The target is the phosphohistidine phosphatase SixA from Chloroflexota, possibly a single domain of the full protein. Its site is a patch of helices and loops with a largely hydrophobic centre and acidic residues to one side, and the binder is a nanobody (VHH).

Target sequence: MELYFFRHGHAEDAQGPDFDDYARKLTDKGVERTQDAARALHKLGVKPARIYTSPRLRARQTADILSSTLGITPEARDEVNFGFNPQFIPALIHDLTNDLAVLFVGHEPDLSITVCALVGGGEIEMKKGGIARVDLLARTPLRGMLMWVLTPRVLEVVAG

Starting nanobody sequence: EVQLVESGGGLVQPGGSLRLSCAASGRTGRLMYQAWYRQAPGKGRELVAGISGGGGIYYADSVKGRFTISRDNAKNTLYLQMNSLRPEDTAVYYCAAFYIDLSGGLGLVFSVEMYWGQGTLVTVSS

Folding the sequences together gives this model.
């Protein structure tokens, strides 16, 4: 099974005393770069059977843009919000066969830590609008192999 | 079992500074990550700053340049230095730690535990 971990795109700054981080949305730059990423992932043959997203607006918008090209309606899940870790993955994939792929849209540093836990350690950096691919070797215990990490810049080049 | 205890919260005027501490105790296994999260009244929890076991540092955009995360390994204590505080920084601040414990002969079994402190209140008001 292929697992993809996508960090939400560039978002507006936090402002004012009534700031609601759940409502913080993508910038125009964030939208544009996520559109590039969607085209790049399509060219790379990324075909998720599921897209799970954090319920925060910047993540939901990111997932919606990806889905417009990848063709799967995203599901918002609180498990993918801040605090996401490998313990939540088995329940989210339990009904899927190993030939399928799943895309998670979430936040740093939870995505980097999750990837590194799945592969047995290390350090990675995920940029806003970046993606990592982990191929599962086992579900019990949950264990995988890091196949690649792509920055928005690489995705932009691939998109053409 | 890990226990996390936060301290250093309090009332401060806008533009002021506070230093939060998080003392960790009672554990074995590998530390993957420590972080500060915060939750304002009626709002969801958000990341403030994090530090990985390898020393990689992460900040929320709203606090970059004002807050500094650090760790004292000898004291098993995580710190958050908060400068140029704003009313929007008013929240309960939580320490979190993420551990992985590899057991079994070939490292094929592991447990993943995320631990949270009880929180310390920071109020920024004139």
């Amino acid at each position: 099974m292929e697992l993809y971990f996508f960090r939400h795109g560039h978002a507006e700054d936090a402002q004012g005393p009534d700031f609601d981080d759940y409502a913080r949305k993508l910038t125009d730059k964030g939208v544009e770069r996520t559109q590039d990423a969607a085209r790049a992932l399509h060219k790379l043959g990324v075909k998720p059977a599921r897209i799970y997203t954090s319920p925060r607006l910047r993540a939901r918008q990111t997932a919606d843009i990806l889905s417009s090209t990848l063709g799967i309606t995203p599901e918002a899940r609180d498990e993918v919000n801040f605090g996401f870790n490998p313990q939540f993955i088995p329940a989210l994939i339990h009904d899927l066969t190993n030939d399928l792929a799943v895309l998670f849209v979430g936040h740093e540093p939870d995505l980097s830590i999750t990837v590194c836990a799945l592969v047995g350690g290390g350090e990675i950096e995920m940029k806003k609008g970046g993606i990592a691919r982990v191929d599962l070797l086992a579900r019990t215990p949950l264990r995988g192999m890091l196949m690649w990490v792509l920055t928005p810049r690489v995705l932009e080049v691939v998109a053409g | 079992e890990v226990q996390l205890v936060e301290s250093g919260g309090g009332l401060v005027q806008p533009g002021g500074s506070l230093r939060l501490s998080c003392a960790a105790s009672g554990r074995t296994g590998r530390l993957m990550y420590q972080a500060w999260y915060r939750q304002a009244p009626g709002k969801g929890r958000e990341l403030v700053a994090g530090i990985s076991g390898g020393g990689g540092i992460y900040y929320a955009d709203s606090v970059k340049g004002r807050f500094t995360i650090s760790r004292d390994n000898a004291k098993n204590t995580l710190y958050l230095q908060m400068n140029s505080l704003r009313p929007e920084d008013t929240a309960v601040y939580y320490c979190a730690a993420f551990y992985i414990d590899l057991s079994g002969g070939l490292g094929l079994v592991f447990s993943v535990e995320m631990y949270w402190g009880q929180g310390t209140l920071v109020t920024v008001s004139s």

Numbering is sequential along each chain and does not follow an antibody scheme. All structures and effects on binding described here come from computation, not from experiment.

In the starting model, nanobody residues Tyr33 (CDR1), Tyr58 (CDR2), Phe98 and Ile100 (CDR3) together cover target Pro109, Ile113 and Ala117. Framework Tyr37 and Leu47 lie against target Phe82, while Ser52 and the Gly54 backbone in CDR2 hydrogen-bond to target Glu123. Every replacement is in the nanobody, and each mutant is compared with the parent sequence, meaning the best design up to that point.

## Mutant 1

Gly54→Asp/Leu108→Arg scores far below the parent sequence and is discarded. In the parent, the Gly54 backbone hydrogen-bonds to target Glu123, and Leu108 only grazes target Pro141 and Arg143. The mutant cannot be placed reliably on the target, so its contacts are unknown. Repulsion between the new aspartate and target Glu123 is plausible, but the two replacements cannot be separated.

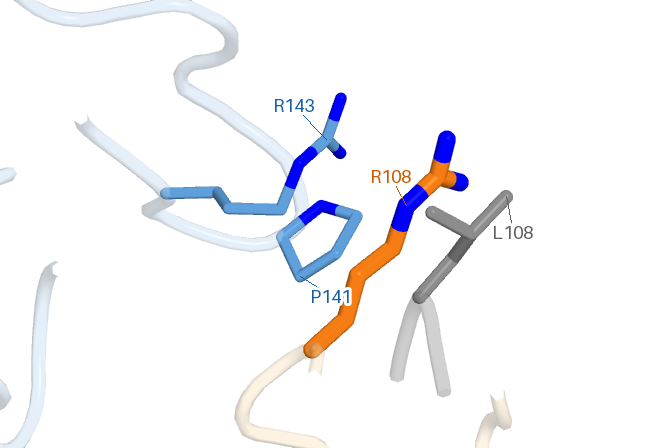
Leu108→Arg, overlaid on the parent's pose near target Pro141 and Arg143, with the old side chain gray, the new one orange and target residues blue. Throughout, dashed lines are the polar contacts of just the one model drawn; the text goes by what most predictions agree on, which may be fewer bonds.

## Mutant 2

With Met32→Leu/Val112→Tyr, predicted affinity increases, and both replacements are carried forward. Tyr112 keeps the valine's contacts with target Pro86 and Gln87, reaches target Ala117 and adds a hydrogen bond to the backbone of target Leu142. Leu32 rests on target Ala117, whereas methionine meets Cys116. The larger, polar ring at 112 may outweigh the packing lost at nanobody Phe110 and Met114, although Leu32 could also contribute.

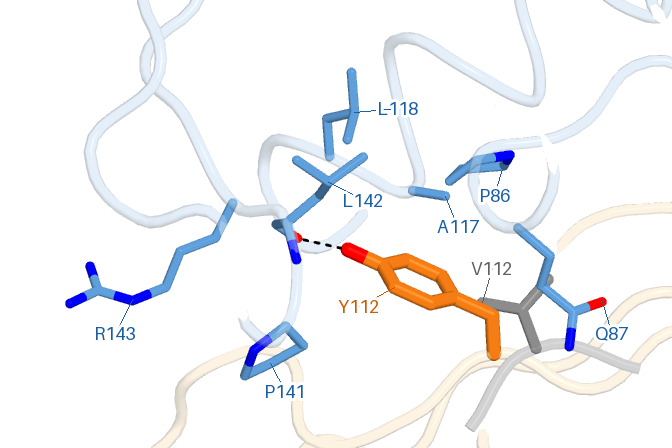
Val112→Tyr among target residues including Pro86, Gln87, Ala117 and Leu142.

## Mutant 3

Gly56→Arg gives a higher predicted affinity and enters the parent sequence. Glycine at this CDR2 position has no lasting contact, whereas arginine forms a salt bridge with target Glu125. Nanobody Leu102 also settles against target Gly120. The gain belongs to this single replacement and probably reflects a long, positive side chain reaching the acidic edge of the site.

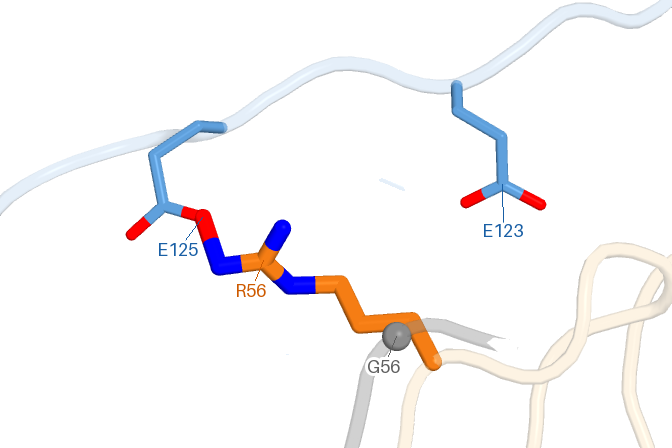
Gly56→Arg beside target Glu123 and Glu125.

## Mutant 4

Predicted affinity decreases sharply with Tyr112→Arg, so tyrosine stays. Arginine preserves the hydrogen bond to the target Leu142 backbone and touches Ala117, but gives up the ring's packing against target Pro86, Gln87 and Leu142. The hydrogen bond alone appears insufficient, and a flexible, charged side chain is probably a poor match for these mostly nonpolar surroundings.

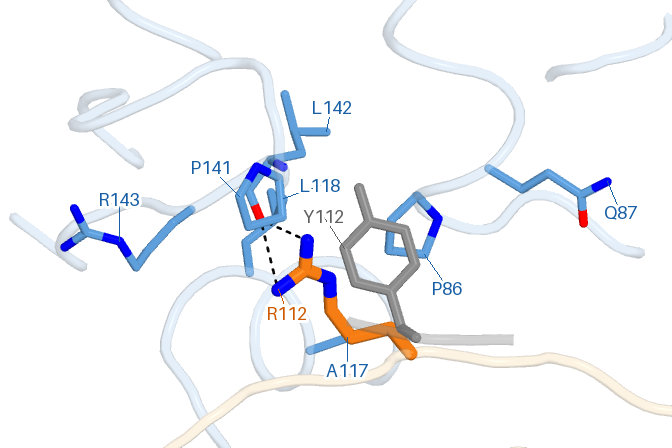
Tyr112→Arg with nearby target residues including Pro86, Gln87, Ala117 and Leu142.

## Mutant 5

Phe98→His/Leu102→Val leaves predicted affinity about the same and is not adopted. Phe98 spans target Asn85, Pro86, Ile113 and Ala117, of which histidine retains only Ile113, and Val102 loses the leucine's contact with target Gly120. New packing of nanobody Phe110 against target Gly120 and Arg143 may compensate, or the full reach of Phe98 may be dispensable.

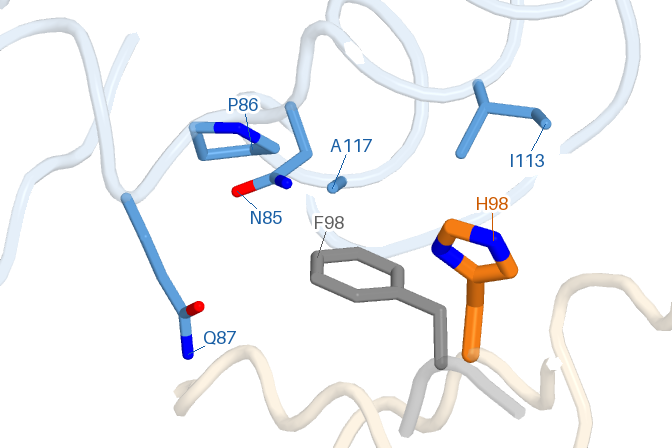
Phe98→His facing target Asn85, Pro86, Gln87, Ile113 and Ala117.

## Mutant 6

For Ser52→Asn/Arg56→Phe/Val109→Ala, predicted affinity is much lower, and the parent sequence stands. CDR2 loses both the Ser52 hydrogen bond to target Glu123 and the Arg56 salt bridge to target Glu125. In CDR3, alanine lacks the valine's contact with target Arg143. Weaker pairing with the acidic edge is a likely cause, consistent with mutant 3, although no replacement is isolated here.

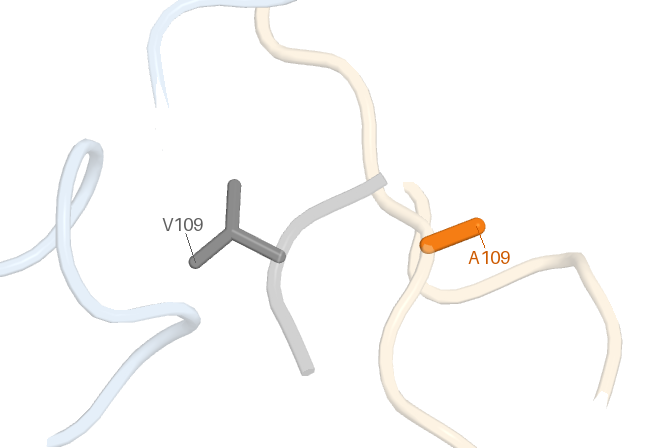
Val109→Ala, with the parent overlaid on the mutant's pose and no target residue near enough to draw.

## Mutant 7

Tyr58→Gly/Phe110→Leu scores below the parent sequence and is dropped. Glycine removes the ring that covers target Pro109, while position 110 only brushes target Pro141 with either side chain. Nanobody Arg30 also loses its hydrogen bond to the target Gly120 backbone. Aromatic rings stack well on proline, so uncovering it plausibly accounts for part of the decrease.

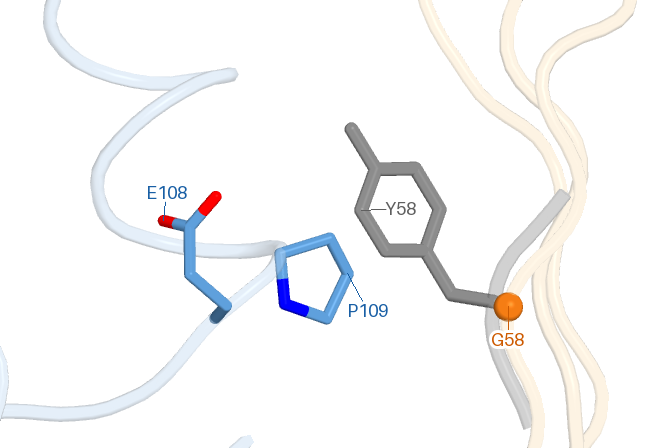
Tyr58→Gly next to target Glu108 and Pro109.

## Mutant 8

Ser52→Thr/Phe98→Leu/Tyr112→His scores above the parent sequence and takes its place. Thr52 maintains the hydrogen bond to target Glu123, and His112 maintains the one to the target Leu142 backbone while lying against Pro86 and Ala117. Leu98 contacts only target Ile113. Nanobody Phe110 now packs along target Leu118, Val119 and Gly120, which suggests that smaller residues at 98 and 112 let CDR3 seat differently. The individual contributions are unresolved.

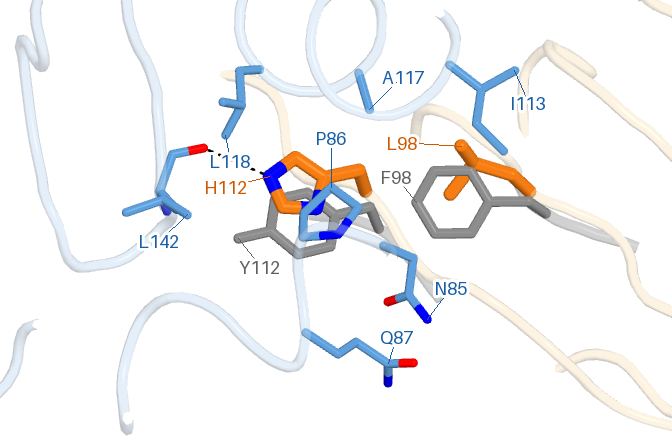
Phe98→Leu/Tyr112→His among target residues including Pro86, Ile113, Ala117 and Leu142.

## Mutant 9

With Tyr33→Val/Ile100→Phe, predicted affinity decreases greatly, and neither replacement is kept. Val33 still meets target Ile113 but no longer reaches Pro109, and Phe100 keeps target Gly120 but leaves Ala117. Nanobody His112 also loses its hydrogen bond, and Phe110 part of its packing. Shrinking one central side chain while enlarging another seems to disturb the fit across the hydrophobic patch.

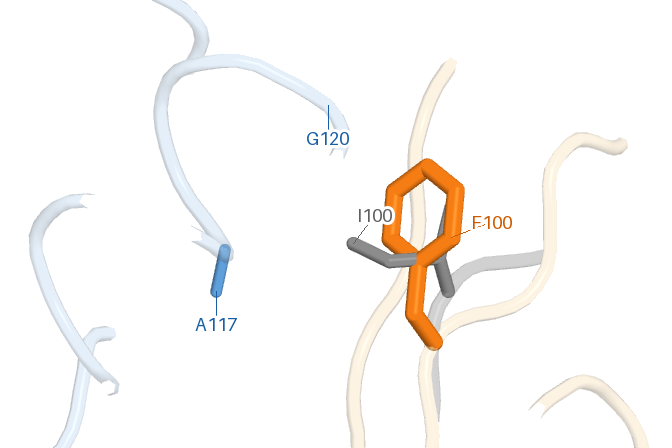
Ile100→Phe near target Ala117 and Gly120.

## Mutant 10

Leu32→Tyr/Tyr58→Phe/Phe110→Met scores about level with the parent sequence, which is retained. Tyr32 trades target Ala117 for Ile113, Cys116, Gly121 and a hydrogen bond to the Gly122 backbone. However, Met110 lacks the phenylalanine's broad packing, and nanobody Arg56 exchanges its salt bridge for a hydrogen bond to the target Ile124 backbone. Gains and losses may cancel. Phe58 still covers target Pro109, so that contact does not need the hydroxyl.

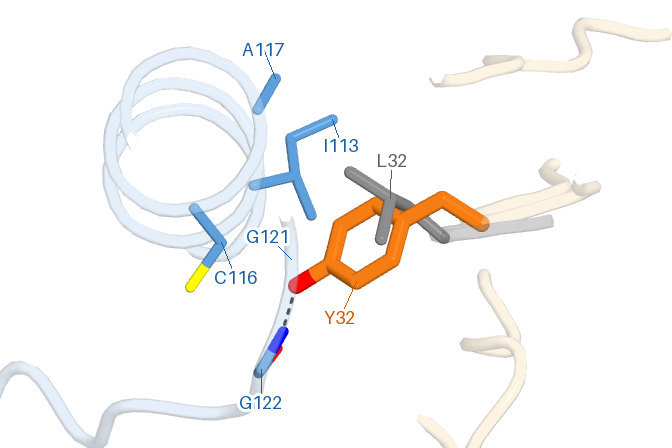
Leu32→Tyr with target Ile113, Cys116, Ala117, Gly121 and Gly122.

## Mutant 11

Predicted affinity is lower for His112→Pro/Met114→Tyr, and the pair is set aside. Proline stays against target Pro86 and Ala117 but cannot donate a hydrogen bond to the Leu142 backbone. Tyr114 keeps the methionine's contact with target Asn85 and adds packing and a main-chain hydrogen bond to target Gln87. The missing donor at 112, or proline's constraint on the loop, probably outweighs these additions.

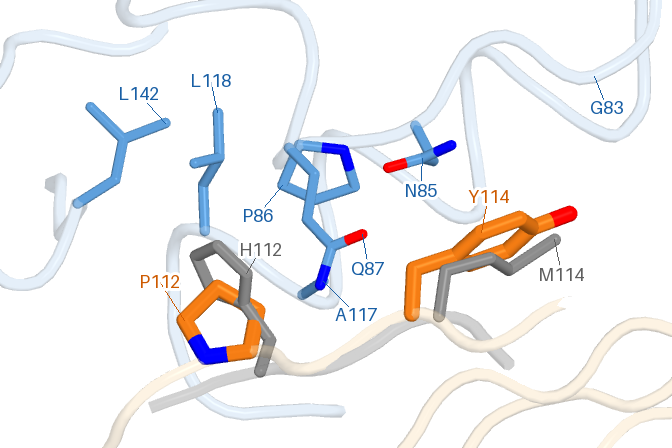
His112→Pro/Met114→Tyr among target residues including Asn85, Pro86, Gln87 and Leu142.

## Mutant 12

Tyr58→Asp/Leu98→Val/Met114→Leu scores far below the parent sequence and is rejected. The original side chains contact target Pro109, Ile113 and Asn85, respectively. The mutant's modelled placement is too uncertain for its contacts to explain the result. On chemical grounds, a carboxylate is a poor substitute for a ring over proline, and valine may be too short at 98.

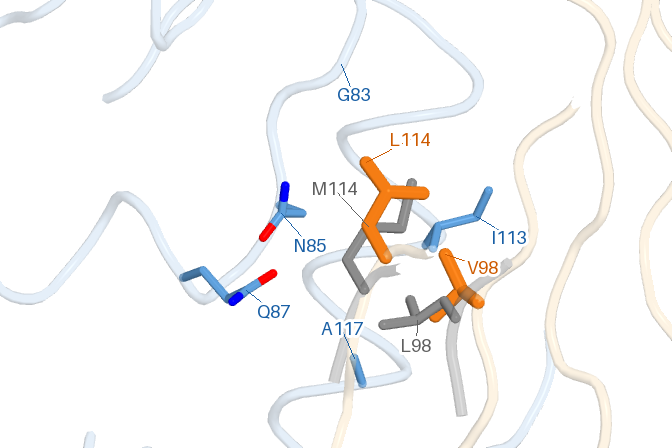
Leu98→Val/Met114→Leu with target Gly83, Asn85, Gln87, Ile113 and Ala117.

## Mutant 13

After Val109→Asn, predicted affinity is essentially unchanged, and valine remains. Valine only skims target Pro141 and Arg143, and asparagine makes no persistent contact, although the backbone of nanobody Leu108 gains a hydrogen bond to target Arg143. This CDR3 side chain appears to be peripheral.

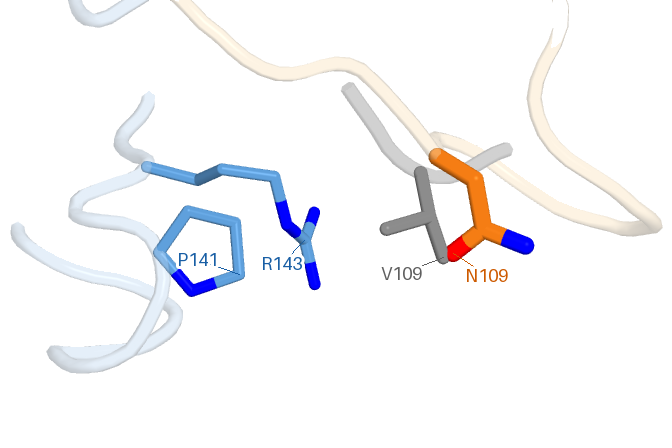
Val109→Asn near target Pro141 and Arg143.

## Mutant 14

Predicted affinity increases with Leu102→Tyr/Met114→Tyr, which becomes the parent sequence. Leu102 has no stable contact, whereas Tyr102 hydrogen-bonds to the target Gly120 backbone. Tyr114 again keeps target Asn85 and engages Gln87. Nanobody Leu32 and Leu98 also gain contact with target Cys116 and Ala117, respectively. Either tyrosine may contribute, and the result suggests that proline is the liability in mutant 11.

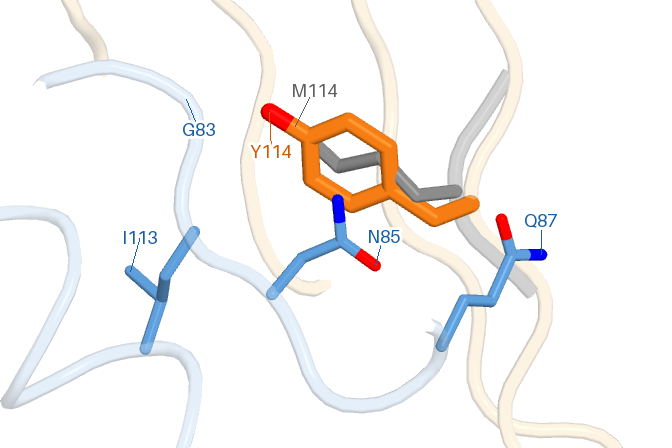
Met114→Tyr beside target Gly83, Asn85, Gln87 and Ile113.

## Mutant 15

Ser111→Thr makes no clear difference to predicted affinity and is not carried forward. The added methyl group turns a glancing approach to target Pro141 into a packing contact. So small an addition at the rim of the site seems to count for little.

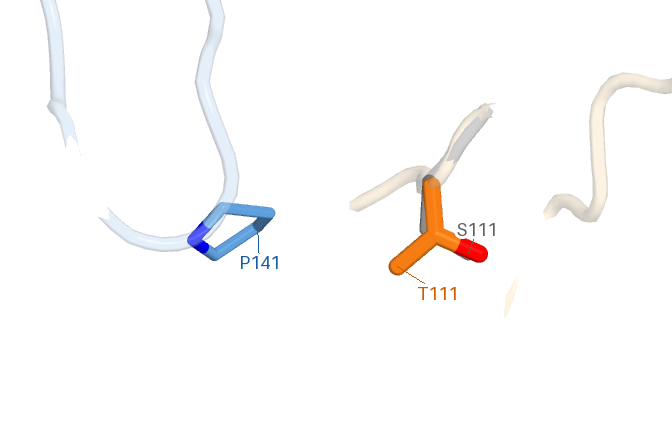
Ser111→Thr next to target Pro141.

## Mutant 16

Leu32→Phe/Tyr58→Phe/Leu98→Asn has a much lower predicted affinity and is discarded. Phe32 adds target Ile113 and Gly121 to the leucine's contacts, and Phe58 stays on target Pro109. Asn98, however, largely withdraws from target Ile113 and Ala117, and nanobody Tyr33, Tyr37 and Gly54 also lose contacts. Because mutant 10 tolerates Phe58 and an aromatic residue at 32, a small polar amide at the hydrophobic centre is the likeliest cause, though this is not isolated.

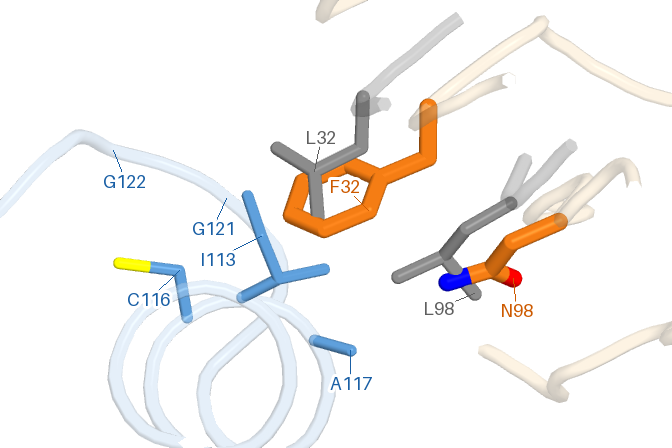
Leu32→Phe/Leu98→Asn facing target Ile113, Cys116, Ala117, Gly121 and Gly122.

## Mutant 17

Gly107→Pro/Ser111→Thr scores on a par with the parent sequence, which is left as it is. Neither glycine nor proline at 107 holds a contact with the target, and Thr111 again leans on target Pro141. Taken with mutant 15, this suggests that stiffening CDR3 at 107 is tolerated but brings no benefit.

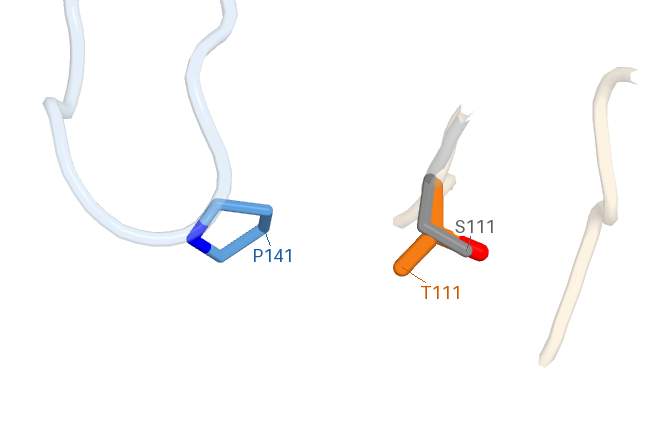
Ser111→Thr in the double mutant, with target Pro141.

## Mutant 18

With Gly54→Leu/Val109→Asp/His112→Leu, predicted affinity decreases steeply, and the parent sequence is kept. Leu54 presses a nonpolar side chain against target Glu123 in place of the glycine's backbone hydrogen bond. Leu112 retains target Pro86 and Ala117 but cannot reproduce the histidine's bond to Leu142, and Asp109 scarcely reaches target Arg143. Nanobody Leu98 also loses its central packing. The lost hydrogen bonds probably matter, in line with mutants 1 and 11.

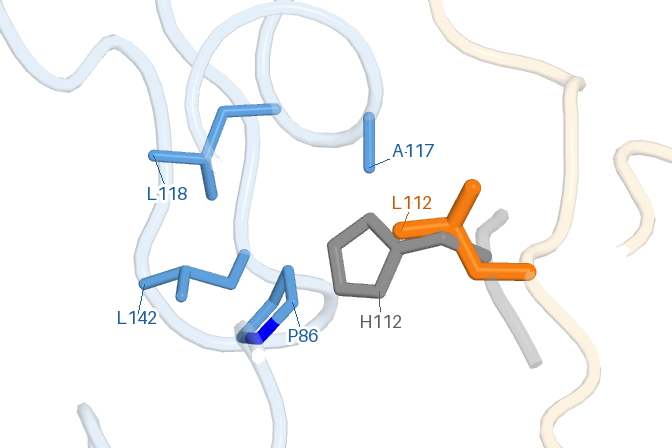
His112→Leu with target Pro86, Ala117, Leu118 and Leu142.

## Final design

The best design is mutant 14, which scores far above the starting nanobody and has a confidently predicted interface. It carries Met32→Leu/Ser52→Thr/Gly56→Arg/Phe98→Leu/Leu102→Tyr/Val112→His/Met114→Tyr.

Final sequence: EVQLVESGGGLVQPGGSLRLSCAASGRTGRLLYQAWYRQAPGKGRELVAGITGGGRIYYADSVKGRFTISRDNAKNTLYLQMNSLRPEDTAVYYCAALYIDYSGGLGLVFSHEYYWGQGTLVTVSS

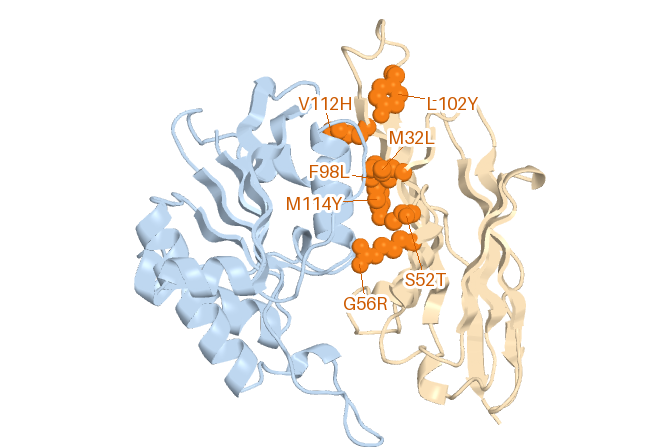
The final complex, with the target pale blue, the nanobody pale orange and side chains that differ from the start as orange spheres.

The predictions favor a close hydrophobic fit over target Pro109, Ile113, Cys116 and Ala117, supplied by aromatic rings at nanobody positions 33 and 58 and medium-sized aliphatic residues at 32, 98 and 100. Framework Tyr37 and Leu47, which are never varied, cover target Phe82. At the acidic edge formed by target Glu123 and Glu125, the favored CDR2 has a small hydroxyl residue at 52, glycine at 54 and arginine at 56. In CDR3, position 112 does best with a ring that both contacts target Pro86 and donates a hydrogen bond to the Leu142 backbone. Nanobody Tyr102, Phe110 and Tyr114 extend the interface toward target Gly120 and Gln87.

The same predictions disfavor aspartate or leucine at nanobody position 54, phenylalanine at 56, loss of the ring at 33 or 58, valine or asparagine at 98, extra bulk at 100, and arginine, proline or leucine at 112. The changes tried at 107, 109 and 111 offer no clear gain. Apart from the benefit of arginine at 56 and its cost at 112, the favored and disfavored choices are inferred from combined replacements and are correspondingly less certain.